Q: The target is the rhodanese domain of human dual specificity protein phosphatase 1: RAAQCLLLDCRSFFAFNAGHIAGSVNVRFSTIVRRRAKGAMGLEHIVPNAELRGRLLAGAYHAVVLLDERSAALDGAKRDGTLALAAGALCREARAAQVFFLKGGYEAFSASCPELCS

The starting nanobody, numbered sequentially along its chain, is: QGQLVESGGGLVQPGGSLRLSCADAGSNFGLNMYGWYRQAPGKERELVARILVNDITSYADFVKGRFTISRDNAKSTLYLQMNSLKPEDTAMYYCAKYSITGPRPRPDYWGQGTRVTVSA

Here is the predicted structure of the unmutated complex.
């Protein structure tokens, strides 16, 4: 059984805890970590769970879907924001996974599919 | 690219079972959210079940315990297993696709529908 998909929620910790898509995982890193990385952020910075990170590096996921609150497209998101940094790290280090973007973010999804949110 | 084809409908006695299928010729099947909807004559189309990535599912209240939504990513096919069918389940059943890259909050694409008749 190879093909799995990972949903990564790039919203703040508080937004995620207030409501999120079932099965999604919050991306956690601090301003201090971001500043100390001095450039490219790696998976160790964006995926704190070591087991999940190991699965990403081993190619266990065929796709990773990124989301934020309401972005309509990846190129419309903040360049130095969590979404863009996570996309870069995944593209560099999670080679087996295709990286996708949830159009309209949590706002659009929760409006349409509230029963799939917790 | 947006074509969904339902099959498996038919005539069944109350208490019987049917399995509906929906083949999706589009790309990225495992990343899309899918739903089954139904429409009885003279009524509005209503949600029956949805399936999200990694097979996270939800069901309308009237369905609990009787229907199961599932999919086979290798065959790009969505299923609805319908058990303990009632005359009230008589309707045209449609599959719907929410493409991960498509317009938000409504299904991007619909199938033509497959008719389910539960004899009274």
């Amino acid at each position: 059984r190879a093909a799995q998909c990972l949903l990564l929620d790039c919203r703040s910790f508080f937004a995620f805890n207030a409501g999120h898509i079932a099965g999604s995982v919050n991306v956690r890193f601090s301003t201090i970590v971001r500043r100390r990385a001095k450039g490219a952020m790696g998976l160790e910075h964006i995926v704190p769970n070591a087991e999940l990170r190991g699965r990403l590096l081993a190619g266990a996921y065929h796709a990773v879907v990124l989301l934020d609150e309401r972005s309509a497209a990846l190129d419309g998101a903040k360049r130095d924001g969590t979404l863009a940094l996570a996309a870069g790290a995944l593209c560099r280090e999670a080679r087996a996974a295709q990286v996708f973007f949830l159009k309209g973010g949590y706002e659009a999804f929760s409006a349409s599919c509230p029963e799939l949110c917790s | 690219q947006g074509q969904l084809v339902e099959s498996g409908g038919g005539l069944v006695q109350p208490g019987g079972s049917l399995r509906l299928s929906c083949a999706d010729a589009g790309s990225n099947f495992g990343l899309n959210m899918y739903g089954w909807y139904r429409q009885a004559p003279g009524k509005e189309r209503e949600l029956v079940a949805r399936i999200l990535v990694n097979d996270i599912t939800s069901y309308a209240d009237f369905v609990k315990g009787r229907f199961t939504i599932s999919r086979d990513n290798a065959k790009s096919t969505l299923y609805l297993q319908m058990n303990s069918l009632k005359p009230e389940d008589t309707a045209m059943y449609y599959c719907a696709k929410y493409s991960i890259t498509g317009p938000r909050p409504r299904p991007d694409y619909w199938g033509q529908g497959t008719r389910v008749t539960v004899s009274a």

A: All structures and binding outcomes here are computational predictions of each variant's interface, not measurements.

Q: What does swapping binder Asn54 to Tyr in CDR2 do?

A: It probably ranks lower, so the start remains the parent. Neither design is placed reliably on the target, leaving no contacts to explain this.

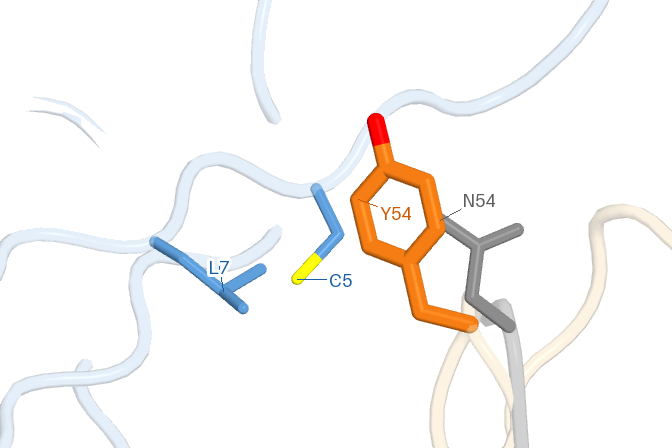
Asn54 to Tyr near target Cys5 and Leu7, old binder overlaid on the new pose, with the old side chain gray, the new orange and target residues blue. Each close-up shows one of several predicted models, with close polar atoms joined by dashes; only those that persist from model to model count as bonds in the text.

Q: And Arg50 to His, also in CDR2?

A: That is predicted to be neutral and is not kept. The binding geometry stays uncertain with either residue.

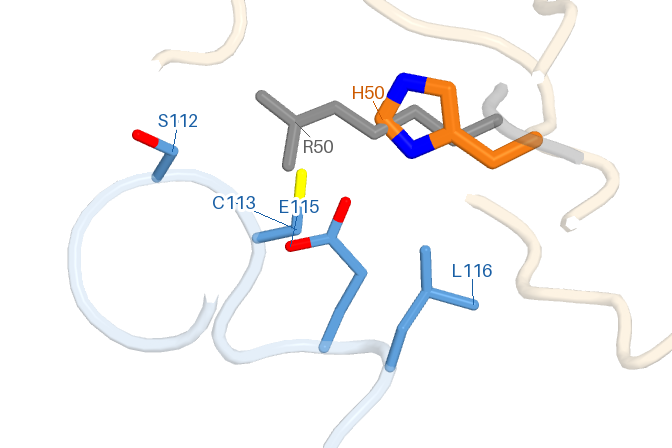
Arg50 to His, with target Ser112, Cys113, Glu115 and Leu116.

Q: What about Pro105 to Ile in CDR3?

A: This design ranks higher and becomes the parent. A defined pose emerges, with Ile105 against target Ala108, Phe109 and Ser112, and its backbone hydrogen-bonded to Ser112. Isoleucine offers a branched hydrophobic side chain and frees the backbone from proline's ring, and either may suit this target helix.

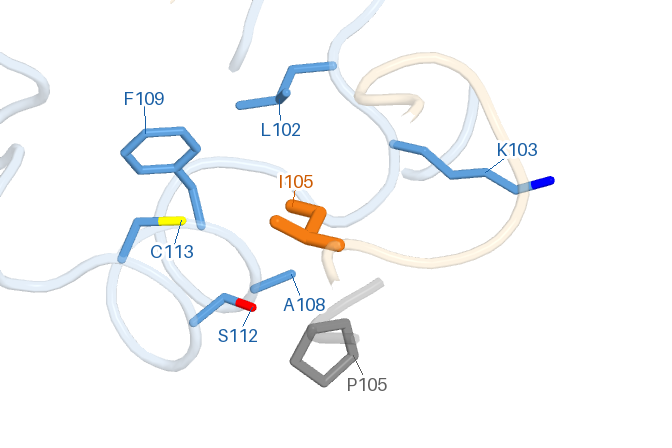
Pro105 to Ile, with target residues including Ala108, Phe109 and Ser112.

Q: How do Asn28 to Asp, Leu52 to Phe and Ile100 to Phe fare together?

A: They score slightly above the parent, and all carry forward. In CDR2, Phe52 keeps leucine's contacts with target Leu7 and Phe109 and adds Ile21, perhaps filling that hydrophobic patch more fully. Binder residue 100 in CDR3 meets target Leu102 either way, while residue 28 in CDR1 makes no lasting contact. Neighbouring contacts also shift, and no single swap can take the credit.

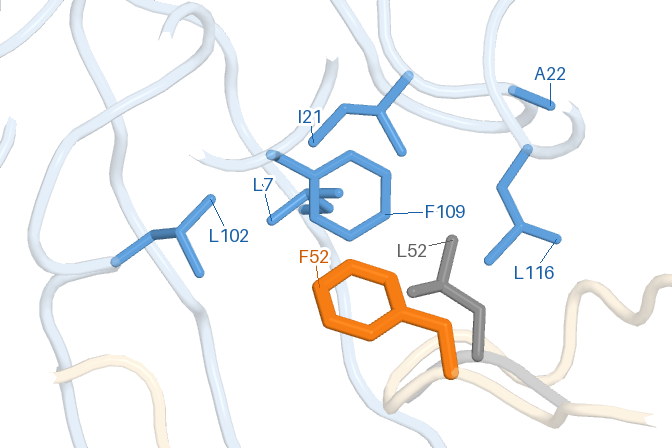
Leu52 to Phe, with target residues including Leu7, Ile21 and Phe109.

Q: What happens with Thr57 to Phe in CDR2?

A: Predicted binding is greatly diminished, so the parent stays. Thr57 only grazes target Leu116, yet the variant has no reliable pose. The bulky ring may disturb the loop.

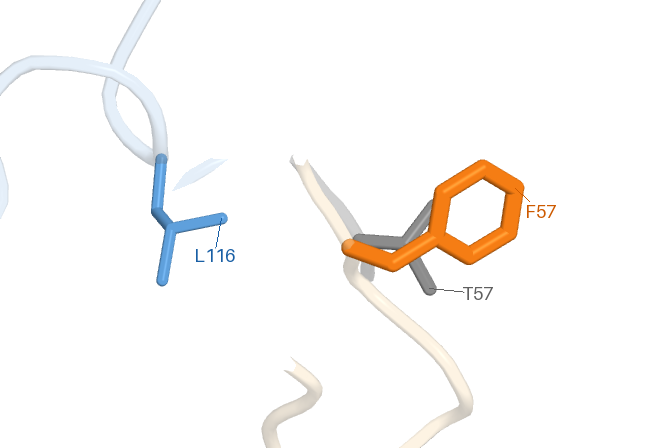
Thr57 to Phe, with target Leu116.

Q: And Pro103 to Met, Arg104 to Asn and Ile105 to Met in CDR3?

A: The design ranks lower and is dropped. Met103 trades proline's faint contacts with target Ala108 and Ala111 for packing against Lys103 and Gly104. Asn104 loses arginine's light touch on the helix. Met105 still meets target Phe109 and Ser112, but without the backbone hydrogen bond. Binder Arg50 also loses its bond to Ser112, and these losses may outweigh new contacts elsewhere.

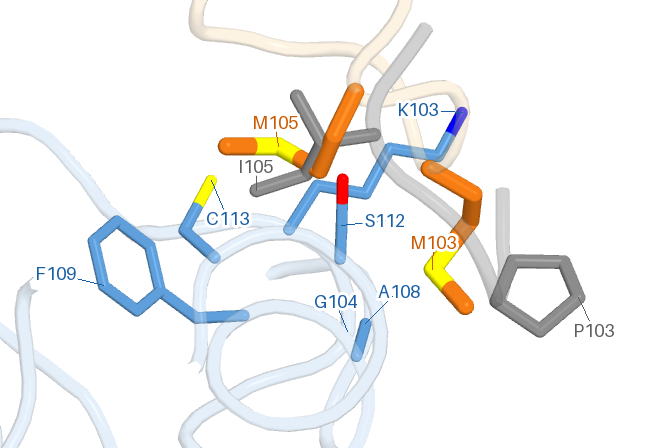
Ile105 to Met and Pro103 to Met, with target residues including Lys103, Gly104, Phe109 and Ser112.

Q: What of Arg50 to Met, Phe52 to Leu and Val53 to Asp?

A: They are predicted to be strongly deleterious, and the parent stands. There, Arg50 forms a salt bridge with target Glu115 and bonds to the Ser112 backbone, Phe52 covers the hydrophobic patch, and Val53 rests on target Cys5. The variant cannot be placed confidently, plausibly because it removes a charge pair, shrinks a hydrophobic side chain and puts charge at a nonpolar contact.

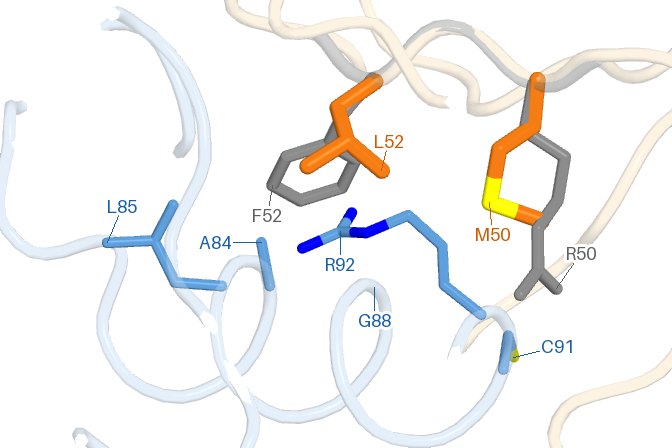
Phe52 to Leu and Arg50 to Met, old binder overlaid on the new pose, with target Ala84, Leu85, Gly88, Cys91 and Arg92.

Q: How about Met33 to Val, Gly102 to Ser and Pro103 to Gly?

A: This design scores far below the parent and is set aside. Met33 in CDR1 lies against target Cys113, whereas binder Gly102 and Pro103 merely brush the helix. Valine may be too short to reach, but with three swaps and an uncertain pose, the cause is unresolved.

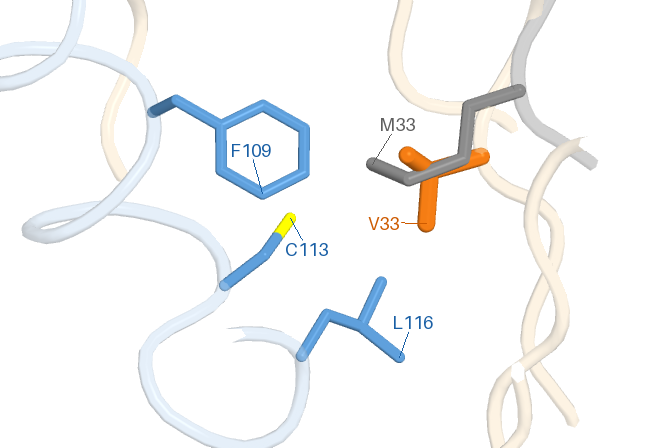
Met33 to Val, with target Phe109, Cys113 and Leu116.

Q: And Asp28 to Asn, Phe100 to Leu and Pro103 to Gly?

A: The design is predicted to bind worse, so nothing carries forward. Binder Phe100 packs against target Leu102, which leucine only skims. Residue 28 stays off the target and residue 103 stays marginal, so losing the ring is a plausible cause.

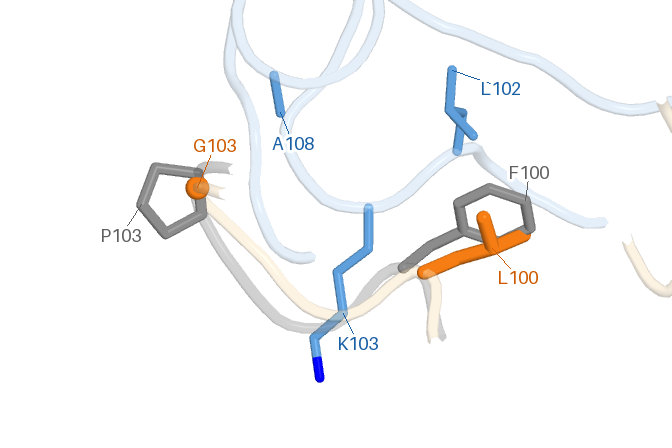
Phe100 to Leu and Pro103 to Gly, with target Leu102, Lys103 and Ala108.

Q: What about Val53 to Ile, Gly102 to Ser and Pro103 to Gly?

A: The combination ranks lower, leaving the parent in place. Ile53 adds target Val65 to valine's Cys5 contact, while binder Ser102 and Gly103 touch only lightly. However, Arg50 loses its bond to target Ser112, Phe52 leaves target Leu7, and Ser58 leaves target Leu116, which may cost more than the design gains.

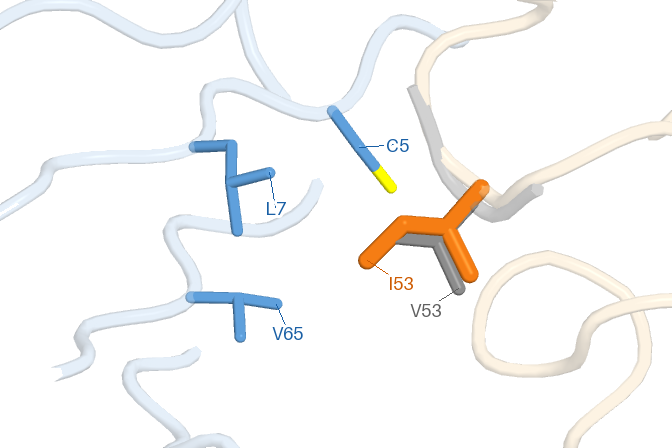
Val53 to Ile, with target Cys5, Leu7 and Val65.

Q: What comes of Ile56 to Leu, Ser58 to His and Thr101 to Ser?

A: They sharply diminish predicted binding and are discarded. In the parent, Ile56 sits against target Ala22 and Leu116, Ser58 hydrogen-bonds to target Glu115, and Thr101 hardly reaches target Lys103. The variant has no dependable pose, possibly because the reshaped CDR2 side chains fit poorly.

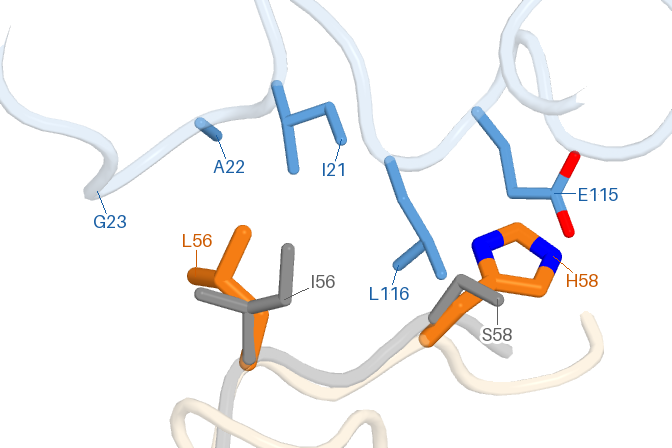
Ile56 to Leu and Ser58 to His, with target residues including Ala22, Glu115 and Leu116.

Q: And Pro103 to Gly alone?

A: It ranks far higher and becomes the parent. Like proline, glycine only brushes target Ala108. Binder Phe100 gains packing against target Gly104, while Ile105 loses its packing against Ser112. These small shifts hardly explain the gain, though glycine's flexibility may let CDR3 settle better. The earlier designs containing this swap probably suffer from their accompanying swaps.

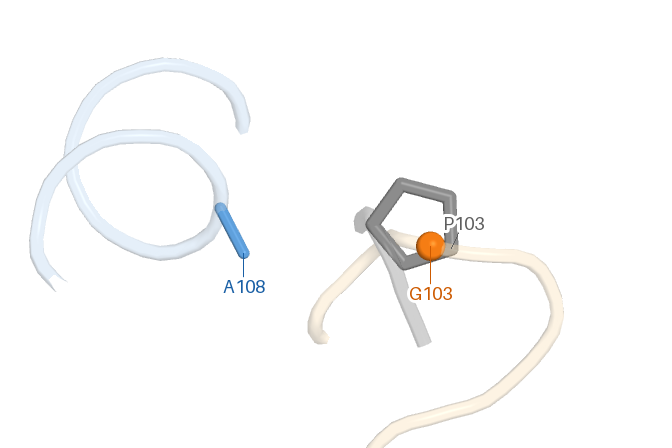
Pro103 to Gly, with target Ala108.

Q: How does Ser58 to Trp do?

A: It scores below the parent, so serine stays. Tryptophan still contacts target Glu115 and Leu116 but loses the hydrogen bond to Glu115, and binder Arg50 comes away from target Cys113. A small hydroxyl seems to suit this carboxylate better than a large ring.

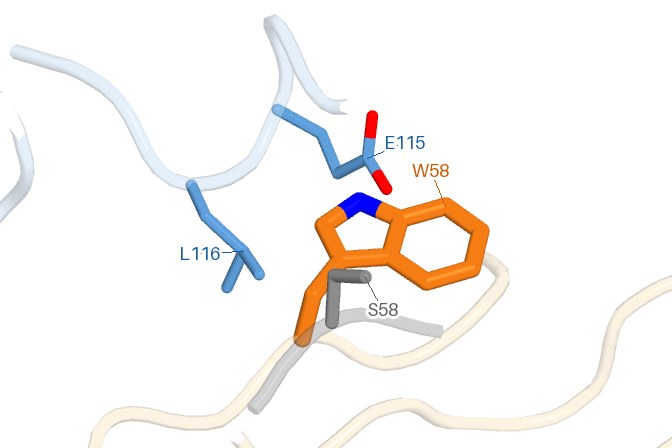
Ser58 to Trp, with target Glu115 and Leu116.

Q: What about Ile105 to His?

A: The prediction is much worse binding, and isoleucine is retained. Histidine hydrogen-bonds to the target's Ala111 backbone and packs there and on Ser112, but gives up Ala108, Phe109 and the backbone bond to Ser112. Binder Arg50 and Phe52 also lose contacts. The polar ring appears ill suited to this hydrophobic helix face.

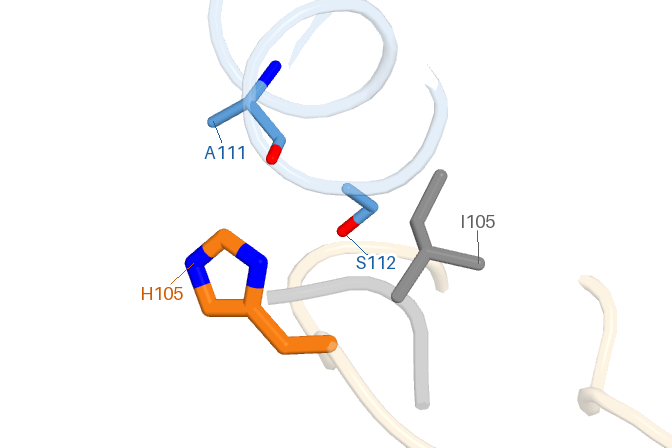
Ile105 to His, old binder overlaid on the new pose, with target Ala111 and Ser112.

Q: And Val53 to Ile, Thr101 to Gly and Gly102 to Ser?

A: That design ranks far lower and is not kept. Ile53 again adds target Val65, while binder residues 101 and 102 make little or no contact before or after. Binder Phe100 shifts from target Lys103 and Gly104 to Val65 and the target's own Phe100, and binder Phe52 loses target Leu102. A rearranged CDR3 may be responsible, though no swap is isolated.

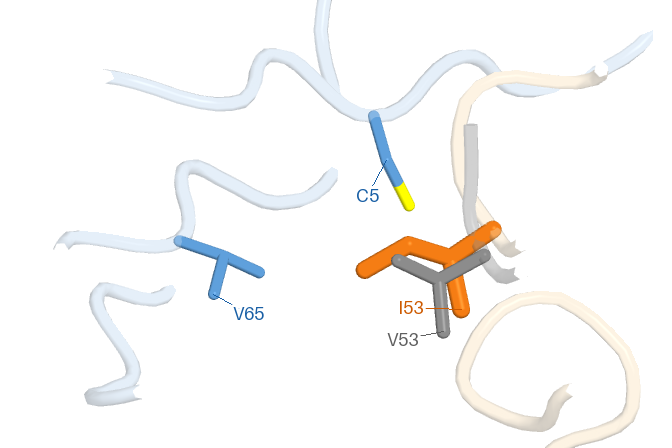
Val53 to Ile, with target Cys5 and Val65.

Q: Which design ranks highest overall?

A: The one carrying Asn28 to Asp, Leu52 to Phe, Ile100 to Phe, Pro103 to Gly and Pro105 to Ile. It scores far above the start, with a moderately confident predicted interface.

Its sequence is: QGQLVESGGGLVQPGGSLRLSCADAGSDFGLNMYGWYRQAPGKERELVARIFVNDITSYADFVKGRFTISRDNAKSTLYLQMNSLKPEDTAMYYCAKYSFTGGRIRPDYWGQGTRVTVSA

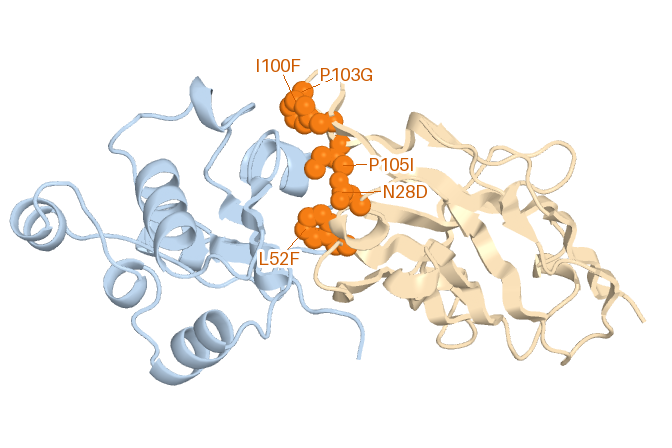
The final complex, with the target pale blue, the binder pale orange and side chains that differ from the start as orange spheres.

Q: What does this target want from a binder?

A: The predictions favor hydrophobic packing edged by specific polar contacts. In CDR2, that means aromatic Phe52 against target Leu7, Ile21, Leu102 and Phe109, flanked by nonpolar Val53 and Ile56. Positively charged Arg50 and small, polar Ser58 engage target Glu115, while Asn54 bonds to the target's Ala22 backbone. In CDR1, Leu31 and Met33 cover target Phe100 and Cys113.

In CDR3, they favor aliphatic Ile105 on the target helix, aromatic Phe100 beside target Lys103, Gly104 and Ala108, and flexible glycine at 103. The gains at binder positions 103 and 105 are the best supported, since each is seen alone.

They disfavor bulky aromatics at 57 and 58, proline at 103 or 105, and histidine at 105. Every design with serine at 102 also ranks lower, though always alongside other swaps. Added peripheral contacts do not appear to compensate for disturbing the central ones.